The binder, a nanobody, covers a mostly helical surface of a pentatricopeptide repeat-containing protein from fabids, where aromatic and small side chains lie among acidic ones. All structures and binding outcomes here come from a predictive model, not from measurement.

Target sequence: MHRFYVPVDSFSLLFTIKACTQLGSPAVIQHLHGHIVKIGLSYNVYVATSLLHAYVVASFEHACALFDELTERNTVTWNTMISGYSRYGDVETARGVFEEMPLRDIASWSTMIAHSCVRE

Starting nanobody: QVQLQESGGGLVQPGGSLRLSCAASGRSISIYRMSWFRQAPGKEREFVAVAGVSGGRTFYADSVQGRFTVSRDDAKNTVYLQMNSLKPEDTAVYYCAIEPPGSPPGRASYWGQGTQVTVSS

Computed backbone of the complex, before any changes:
């Protein structure tokens, strides 16, 4: 495949995002992100989660920007960012994310406990 | 550990301008939503402005909309607040802050020591 094609449905987008994540190119992911916004799929929880994971792999800076702009967040997006800030070495910000979660589950608490124990 | 150091405050006449700077150290600010707060004597600390992550959206308190401009230079690890058309009501200690990711604008979790701005005839 010589060029990335931006699909028009959520399933094709998820596959494309996953493939682009393996390339590790922030520029390609940003192009897909722009298309997702244009076609109105940015609210789709699976698309948003996949984009967030792709950015965490490619560029944590862009992951933070995406998370900041999301209109809808779910437990997966919150937990992804808790883990992201913790691995970045910022346990205080990870705790802030945890405290902002509207609904916390066992996975959320386990994520904070694991990263707090690893980070002094 | 991020450390925030505000500067650029001072005494200015009504109608004047000041530019505040907030130099960050320890970590890059590129991953944080950055904001300005202020606290006048005997009053609660109040939100002024926020600069979203990496060129994201800016928001302003109604009292400063159109007069203040927040900006950031992530390469210099610095946030700025350009304050124009200053009024005596703007007299306060101004704080640079980091906001918790995912929070509504105006929720500070960490801030600096502040810089005094005095607007007086």
């Amino acid at each position: 495949m010589h060029r990335f094609y931006v699909p028009v449905d959520s399933f094709s987008l998820l596959f494309t995002i996953k493939a682009c994540t393996q390339l590790g190119s922030p520029a390609v992911i940003q192009h897909l992100h722009g298309h997702i916004v244009k076609i109105g799929l940015s609210y789709n929880v699976y698309v948003a989660t996949s984009l967030l994971h792709a950015y965490v792999v490619a560029s944590f800076e862009h992951a933070c920007a995406l998370f900041d702009e999301l209109t809808e967040r779910n437990t997966v997006t919150w937990n992804t960012m808790i883990s992201g800030y913790s691995r970045y070495g910022d346990v205080e910000t990870a705790r802030g994310v945890f405290e902002e979660m509207p609904l916390r589950d066992i996975a959320s608490w386990s994520t904070m406990i694991a990263h707090s124990c690893v980070r002094e | 550990q991020v450390q925030l150091q505000e500067s650029g405050g001072g005494l200015v006449q009504p109608g004047g301008s000041l530019r505040l700077s907030c130099a960050a150290s320890g970590r890059s600010i590129s991953i944080y939503r950055m904001s300005w707060f202020r606290q006048a004597p005997g009053k609660e600390r109040e939100f002024v402005a926020v600069a979203g992550v990496s060129g994201g959206r800016t928001f302003y308190a109604d009292s400063v909309q159109g007069r203040f401009t927040v900006s950031r230079d992530d390469a210099k690890n610095t946030v700025y607040l350009q304050m124009n058309s200053l009024k005596p009501e703007d007299t306060a200690v101004y704080y640079c802050a980091i906001e918790p990711p995912g929070s509504p604008p105006g929720r500070a979790s960490y801030w600096g020591q502040g810089t005094q701005v005095t607007v007086s005839s």

Numbering runs sequentially along each chain, without an antibody numbering scheme. Every mutation is in the binder, and each design is compared with its parent, the best design so far.

## Design 1: positions 33, 52 and 54

Problem: CDR1's Arg33 forms a salt bridge with target Asp68. In CDR2, Gly52 grazes that aspartate, and Ser54 grazes target Glu61 and Ala65. What follows from arginine 33 to histidine, glycine 52 to asparagine and serine 54 to isoleucine?

Solution: The modelled interface deteriorates sharply, and no reliable pose emerges. Histidine, shorter and mostly neutral, probably cannot replace the salt bridge, though any of the three mutations may be responsible.

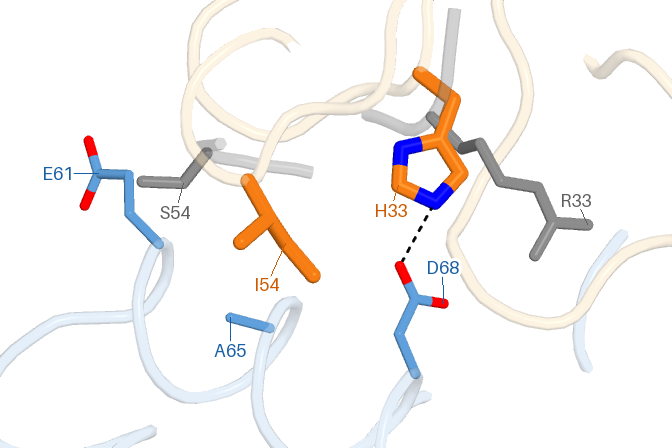
Serine 54 to isoleucine and arginine 33 to histidine near target Glu61, Ala65 and Asp68, with old side chains gray, new ones orange and target residues blue. Throughout, dashed lines are the polar contacts of just the one model drawn; the discussion ignores those that don't recur across predictions.

## Design 2: positions 28, 32 and 52

Problem: In CDR1, Ser28 has no stable contact, while Tyr32 hydrogen-bonds to target Asp90 and lies against it and Thr93. Gly52 skims target Asp68. How do serine 28 to threonine, tyrosine 32 to histidine and glycine 52 to tyrosine fare?

Solution: Predicted binding is about level, and the parent stays. His32 keeps the hydrogen bond and Thr93 contact, suggesting another polar ring can serve. Tyr52 rests on Asp68, while binder Val53 loses its packing there.

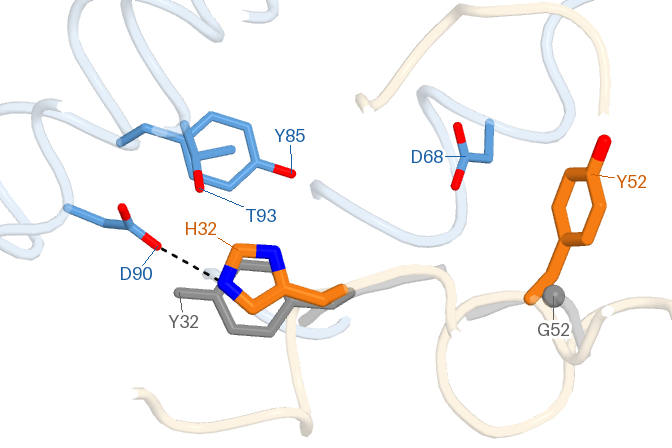
Tyrosine 32 to histidine and glycine 52 to tyrosine, with target Asp68, Tyr85, Asp90 and Thr93.

## Design 3: position 104

Problem: CDR3's Pro104 lightly brushes target Glu100. What does proline 104 to histidine do?

Solution: The modelled interface improves, and this becomes the parent. His104 lies against Glu100 and hydrogen-bonds to it through the backbone, while binder Arg107 gains a salt bridge with target Glu99. Proline lacks a backbone NH, so replacing it plausibly supplies a donor for this acidic patch.

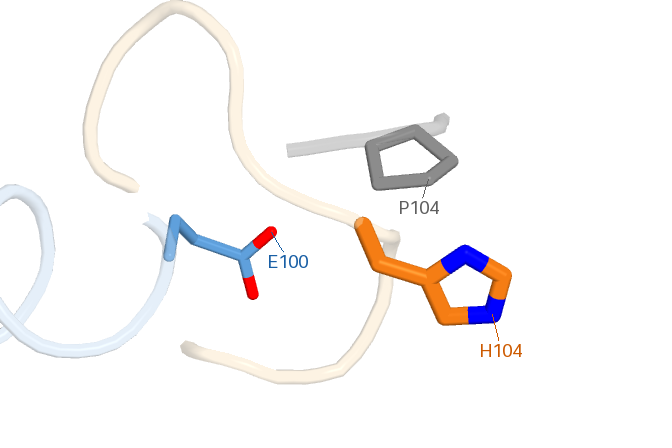
Proline 104 to histidine beside target Glu100.

## Design 4: positions 31, 32 and 56

Problem: CDR1's Ile31 nestles among target Phe60, Glu61, Cys64, Tyr85 and Tyr88, with a backbone hydrogen bond to Tyr85. Tyr32 contacts target Tyr85, Asp90 and Thr93, and CDR2's Gly56 grazes target Glu69. What comes of isoleucine 31 to threonine, tyrosine 32 to glycine and glycine 56 to alanine?

Solution: By the model, this design is far less likely to bind, and its placement is uncertain. Shrinking two well-packed neighbours probably removes much nonpolar contact, although their effects are not separated.

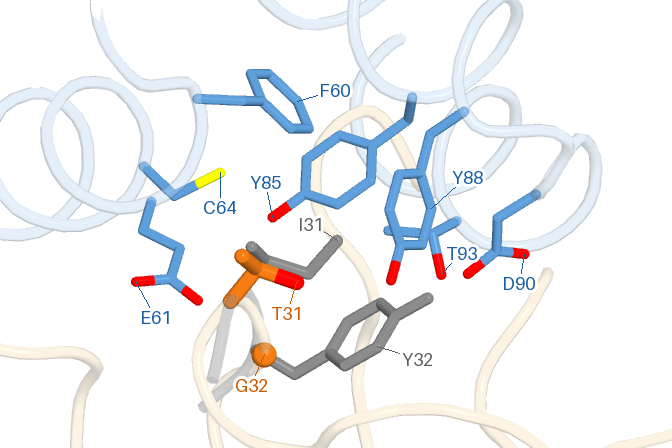
Isoleucine 31 to threonine and tyrosine 32 to glycine, overlaid on the parent's pose near target Phe60, Tyr85, Tyr88 and Asp90.

## Design 5: positions 28, 53 and 103

Problem: Ser28 brushes target Tyr88, CDR2's Val53 sits against target Cys64, Ala65 and Asp68, and CDR3's Ser103 meets target Glu100. What happens with serine 28 to isoleucine, valine 53 to alanine and serine 103 to tyrosine?

Solution: The modelled interface deteriorates. Ile28 gains a backbone hydrogen bond to Tyr88 and Tyr103 reaches target Trp78, but Ala53 packs against Cys64 alone, and binder Arg27 loses target Gly89 and Asp90. These losses may outweigh the gains.

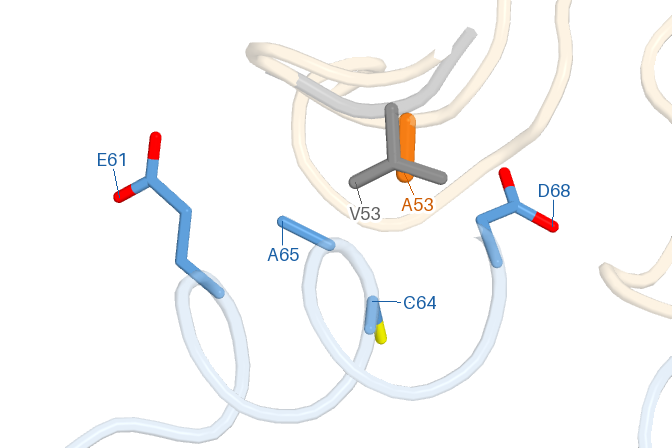
Valine 53 to alanine, with target Glu61, Cys64, Ala65 and Asp68.

## Design 6: position 110

Problem: CDR3's Tyr110 hydrogen-bonds to target Asp90 and leans on it and Glu92. What is the effect of tyrosine 110 to tryptophan?

Solution: The model makes this design less likely to bind. Trp110 finds no lasting contact, and binder Arg27 loses its hydrogen bond to target Gly89. The bulkier ring, lacking a hydroxyl, seems poorly shaped for reaching Asp90.

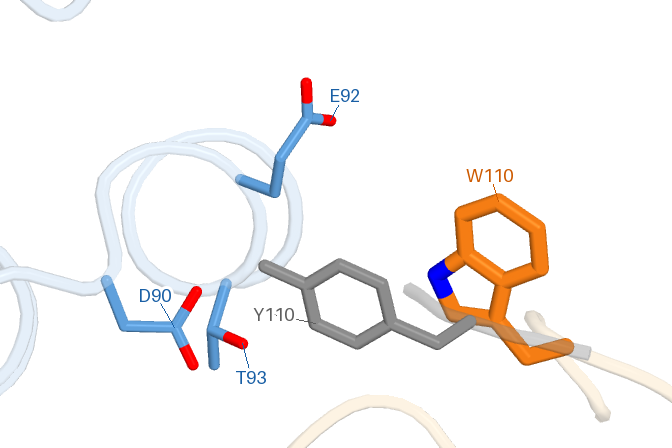
Tyrosine 110 to tryptophan near target Asp90, Glu92 and Thr93.

## Design 7: position 32

Problem: Tyr32 rests on target Tyr85, Asp90 and Thr93, hydrogen-bonding to the aspartate. How does tyrosine 32 to lysine compare?

Solution: A large deterioration of the modelled interface follows. Lys32 makes a salt bridge with Asp90 and a hydrogen bond to Thr93, but the ring's packing disappears and CDR3 contacts shift. Since histidine is tolerated in design 2, a ring probably matters more here than opposite charge.

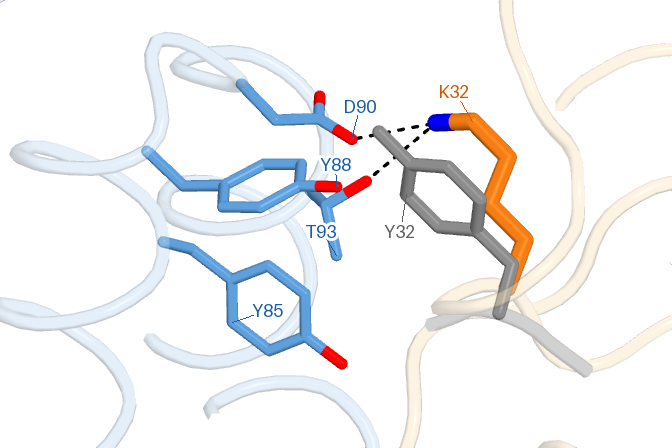
Tyrosine 32 to lysine, with target Tyr85, Tyr88, Asp90 and Thr93.

## Design 8: position 28

Problem: Ser28 makes only glancing contact with target Tyr88. Does serine 28 to alanine matter?

Solution: The modelled interface is essentially unchanged, so the parent stays. Ala28 grazes the same tyrosine, suggesting the hydroxyl contributes little.

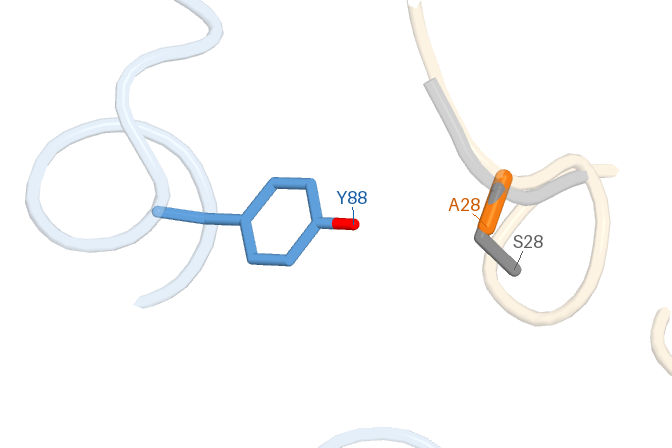
Serine 28 to alanine beside target Tyr88.

## Design 9: position 31

Problem: Ile31 fits among target Phe60, Glu61, Cys64, Tyr85 and Tyr88. What does isoleucine 31 to tyrosine bring?

Solution: Binding becomes less likely, by the model. Tyr31 keeps the backbone hydrogen bond to Tyr85 but stops packing against it, and binder Arg27 and Val53 each lose a hydrogen bond. The larger ring may nudge the surrounding loops out of position.

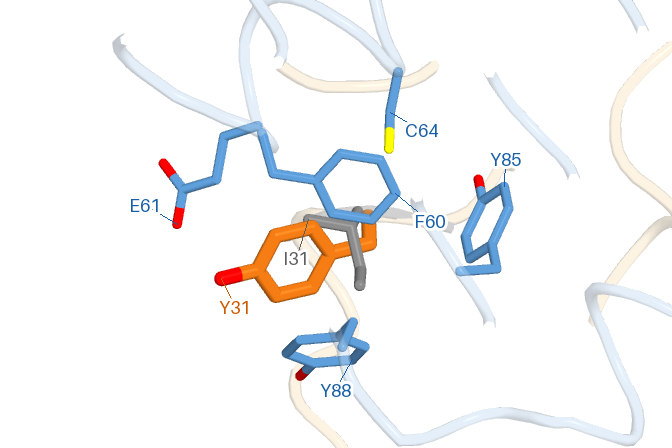
Isoleucine 31 to tyrosine among target Phe60, Glu61, Cys64, Tyr85 and Tyr88.

## Design 10: position 27

Problem: CDR1's Arg27 hydrogen-bonds to the backbone of target Gly89 and forms a salt bridge with Asp90. Where does arginine 27 to proline lead?

Solution: The modelled interface deteriorates. Pro27 holds no stable contact, probably because it lacks the reach, charge and donors that suit this target loop.

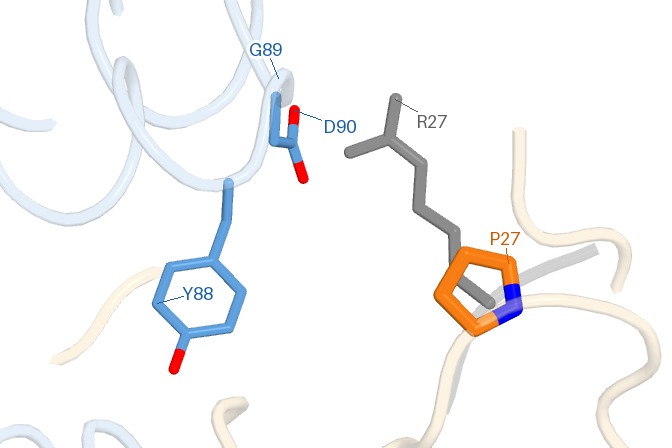
Arginine 27 to proline near target Tyr88, Gly89 and Asp90.

## Design 11: positions 33, 101 and 102

Problem: Arg33 pairs with target Asp68. In CDR3, Pro101 lies against target Phe67, Asp68 and Tyr85, and Gly102 makes a backbone hydrogen bond to Asp68. What results from arginine 33 to lysine, proline 101 to alanine and glycine 102 to phenylalanine?

Solution: The design is much less likely to bind, by the model, which settles on no dependable pose. Lysine keeps the charge, but three partners of Asp68 change together. Lost proline packing or crowding by phenylalanine could each contribute.

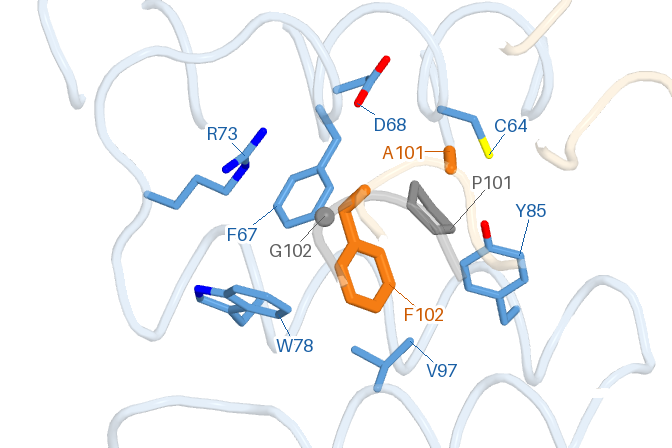
Proline 101 to alanine and glycine 102 to phenylalanine near target Phe67, Asp68, Trp78 and Tyr85.

## Design 12: position 103

Problem: Ser103 sits against target Glu100. What changes with serine 103 to valine?

Solution: The model finds this design more likely to bind, making it the new parent. Val103 still contacts Glu100, so the contacts do not explain the gain. Its branched side chain may cover the glutamate's nonpolar stem better.

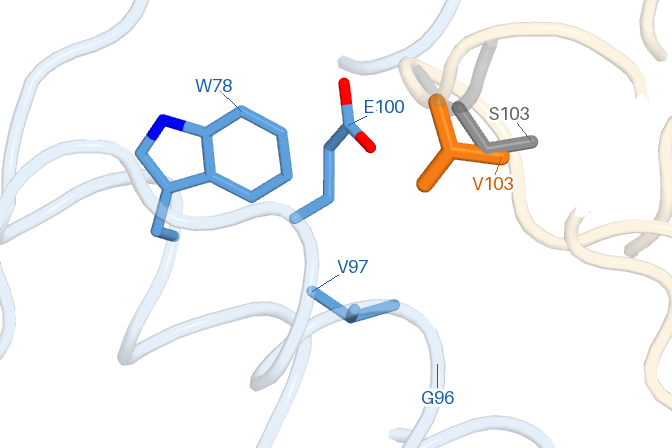
Serine 103 to valine, with target Trp78, Gly96, Val97 and Glu100.

## Design 13: position 56

Problem: Gly56 just skims target Glu69. What does glycine 56 to alanine do alone?

Solution: The modelled interface holds steady, and the parent is retained. Ala56 has no lasting contact, while binder Ser54 gains a hydrogen bond to Glu69. This tolerance points to positions 31 and 32 as the likelier trouble in design 4.

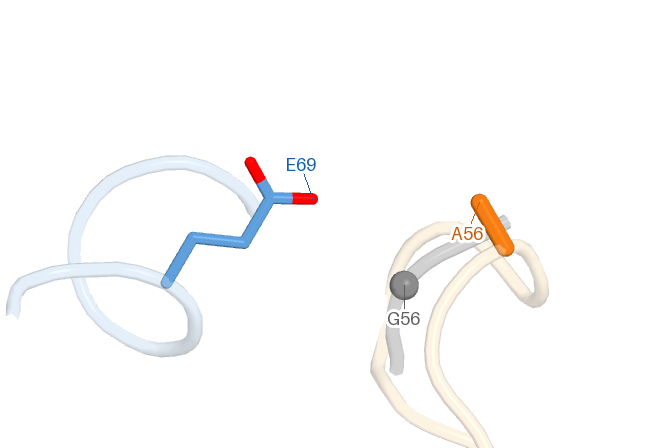
Glycine 56 to alanine near target Glu69.

## Design 14: position 100

Problem: The binder's Pro100, in CDR3, lies on target Thr93, Gly96 and Val97. How does proline 100 to serine fare?

Solution: The modelled interface deteriorates. Ser100 only brushes Thr93 and Val97. Proline's rigid, nonpolar ring probably suits this helix face and helps hold the loop's shape.

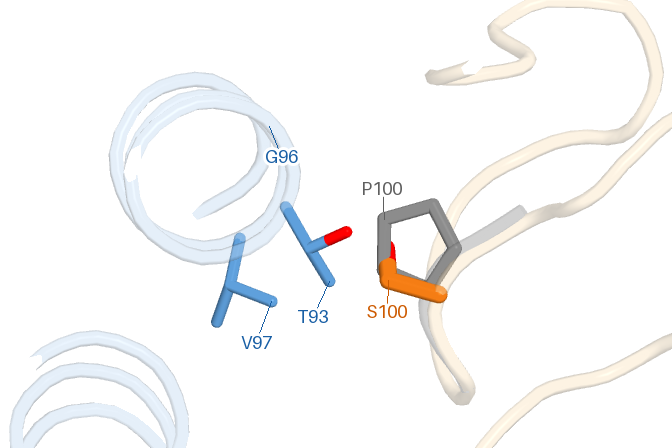
Proline 100 to serine against target Thr93, Gly96 and Val97.

## Design 15: positions 34, 99 and 109

Problem: The binder's Met34 (CDR1) and Glu99 (CDR3) have no stable target contacts. CDR3's Ser109 touches target Glu92 and hydrogen-bonds to Thr93. What follows from methionine 34 to valine, glutamate 99 to glycine and serine 109 to threonine?

Solution: The modelled interface improves, and all three mutations pass into the new parent. Thr109 keeps serine's contacts, while Val34 and Gly99 make none. Elsewhere, binder Pro100 gains target Tyr85 as Pro101 trades it for Cys64, and binder Gly102 loses its hydrogen bond. Resettled loops or one less negative charge near an acidic target might help, but no single mutation can be credited.

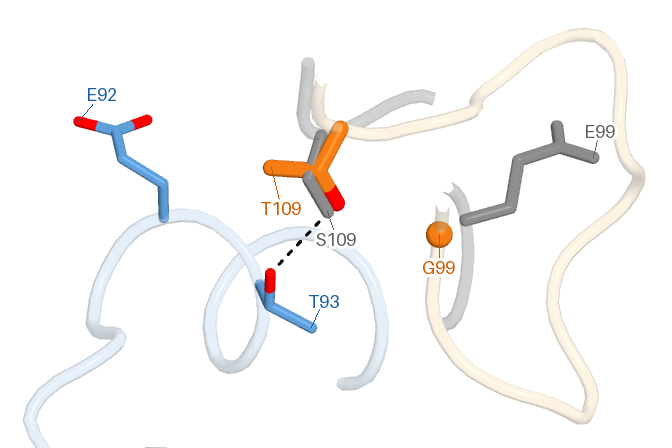
Serine 109 to threonine and glutamate 99 to glycine, with target Glu92 and Thr93.

## Design 16: position 52

Problem: Gly52 lies at the fringe of target Asp68. What comes of glycine 52 to serine?

Solution: The design is about as likely to bind as its parent, by the model, and is not kept. Ser52 also just grazes Asp68, suggesting spare room here.

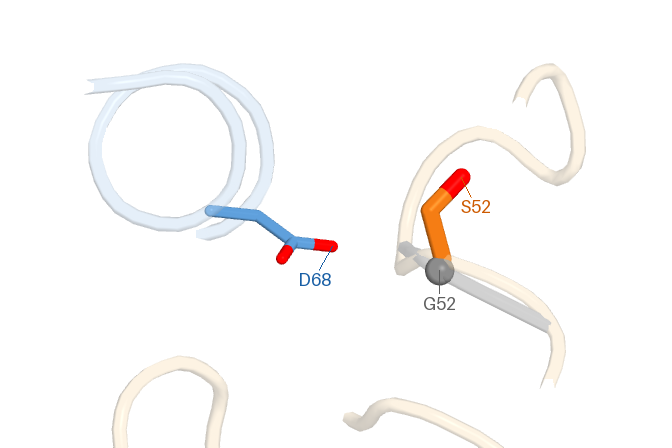
Glycine 52 to serine beside target Asp68.

## Design 17: positions 101, 102 and 110

Problem: Pro101 rests on target Cys64, Phe67 and Asp68. Gly102 skims target Phe67, Arg73, Trp78 and Glu100, and Tyr110 hydrogen-bonds to target Asp90. What happens with proline 101 to isoleucine, glycine 102 to valine and tyrosine 110 to arginine?

Solution: The modelled interface deteriorates severely, leaving no trustworthy pose. As in design 11, the proline and glycine are both replaced, hinting that they shape a close-fitting turn, though losing Tyr110 may also contribute.

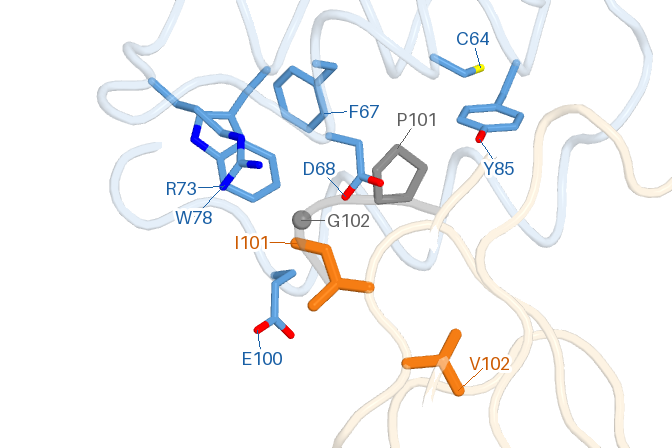
Proline 101 to isoleucine and glycine 102 to valine, overlaid on the parent's pose near target Cys64, Phe67, Asp68 and Trp78.

## What this target wants

Design 15 is the best overall. It carries methionine 34 to valine, glutamate 99 to glycine, serine 103 to valine, proline 104 to histidine and serine 109 to threonine. By the model it is far more likely to bind than the starting nanobody, though confidence in its interface is moderate.

Final nanobody: QVQLQESGGGLVQPGGSLRLSCAASGRSISIYRVSWFRQAPGKEREFVAVAGVSGGRTFYADSVQGRFTVSRDDAKNTVYLQMNSLKPEDTAVYYCAIGPPGVHPGRATYWGQGTQVTVSS

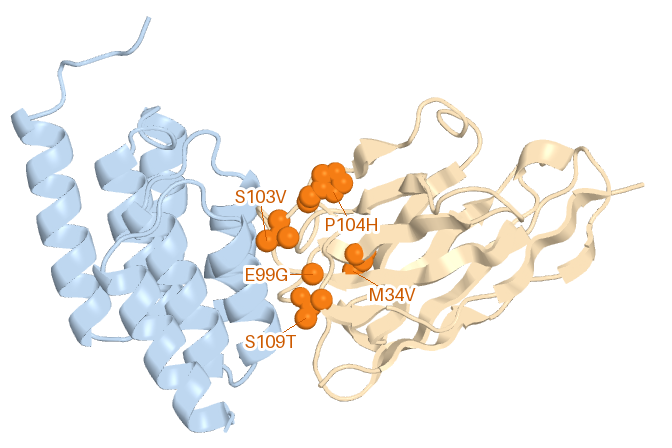
The whole final complex, with the target pale blue, the binder pale orange and side chains that differ from the start as orange spheres.

The predictions favor compact nonpolar side chains against the helices: binder Ile31 among target Phe60, Cys64, Tyr85 and Tyr88, binder Pro100 on target Thr93 and Val97, and binder Val103 by target Val97 and Glu100. Histidine is preferred to proline at binder position 104. Combined mutations also suggest keeping binder Val53, Pro101 and Gly102.

Around the acidic residues, the predictions favor a polar ring at binder position 32, with Tyr110 and Arg27 also meeting target Asp90. Binder Arg33 and Arg107 supply salt bridges to target Asp68 and Glu100, though neither is tested alone. Binder positions 28, 52 and 56 tolerate small substitutions.

The predictions argue against enlarging Ile31 or Tyr110, stripping away the contacts of Arg27 or Pro100, and trading the ring at position 32 for a positive charge, even beside an aspartate.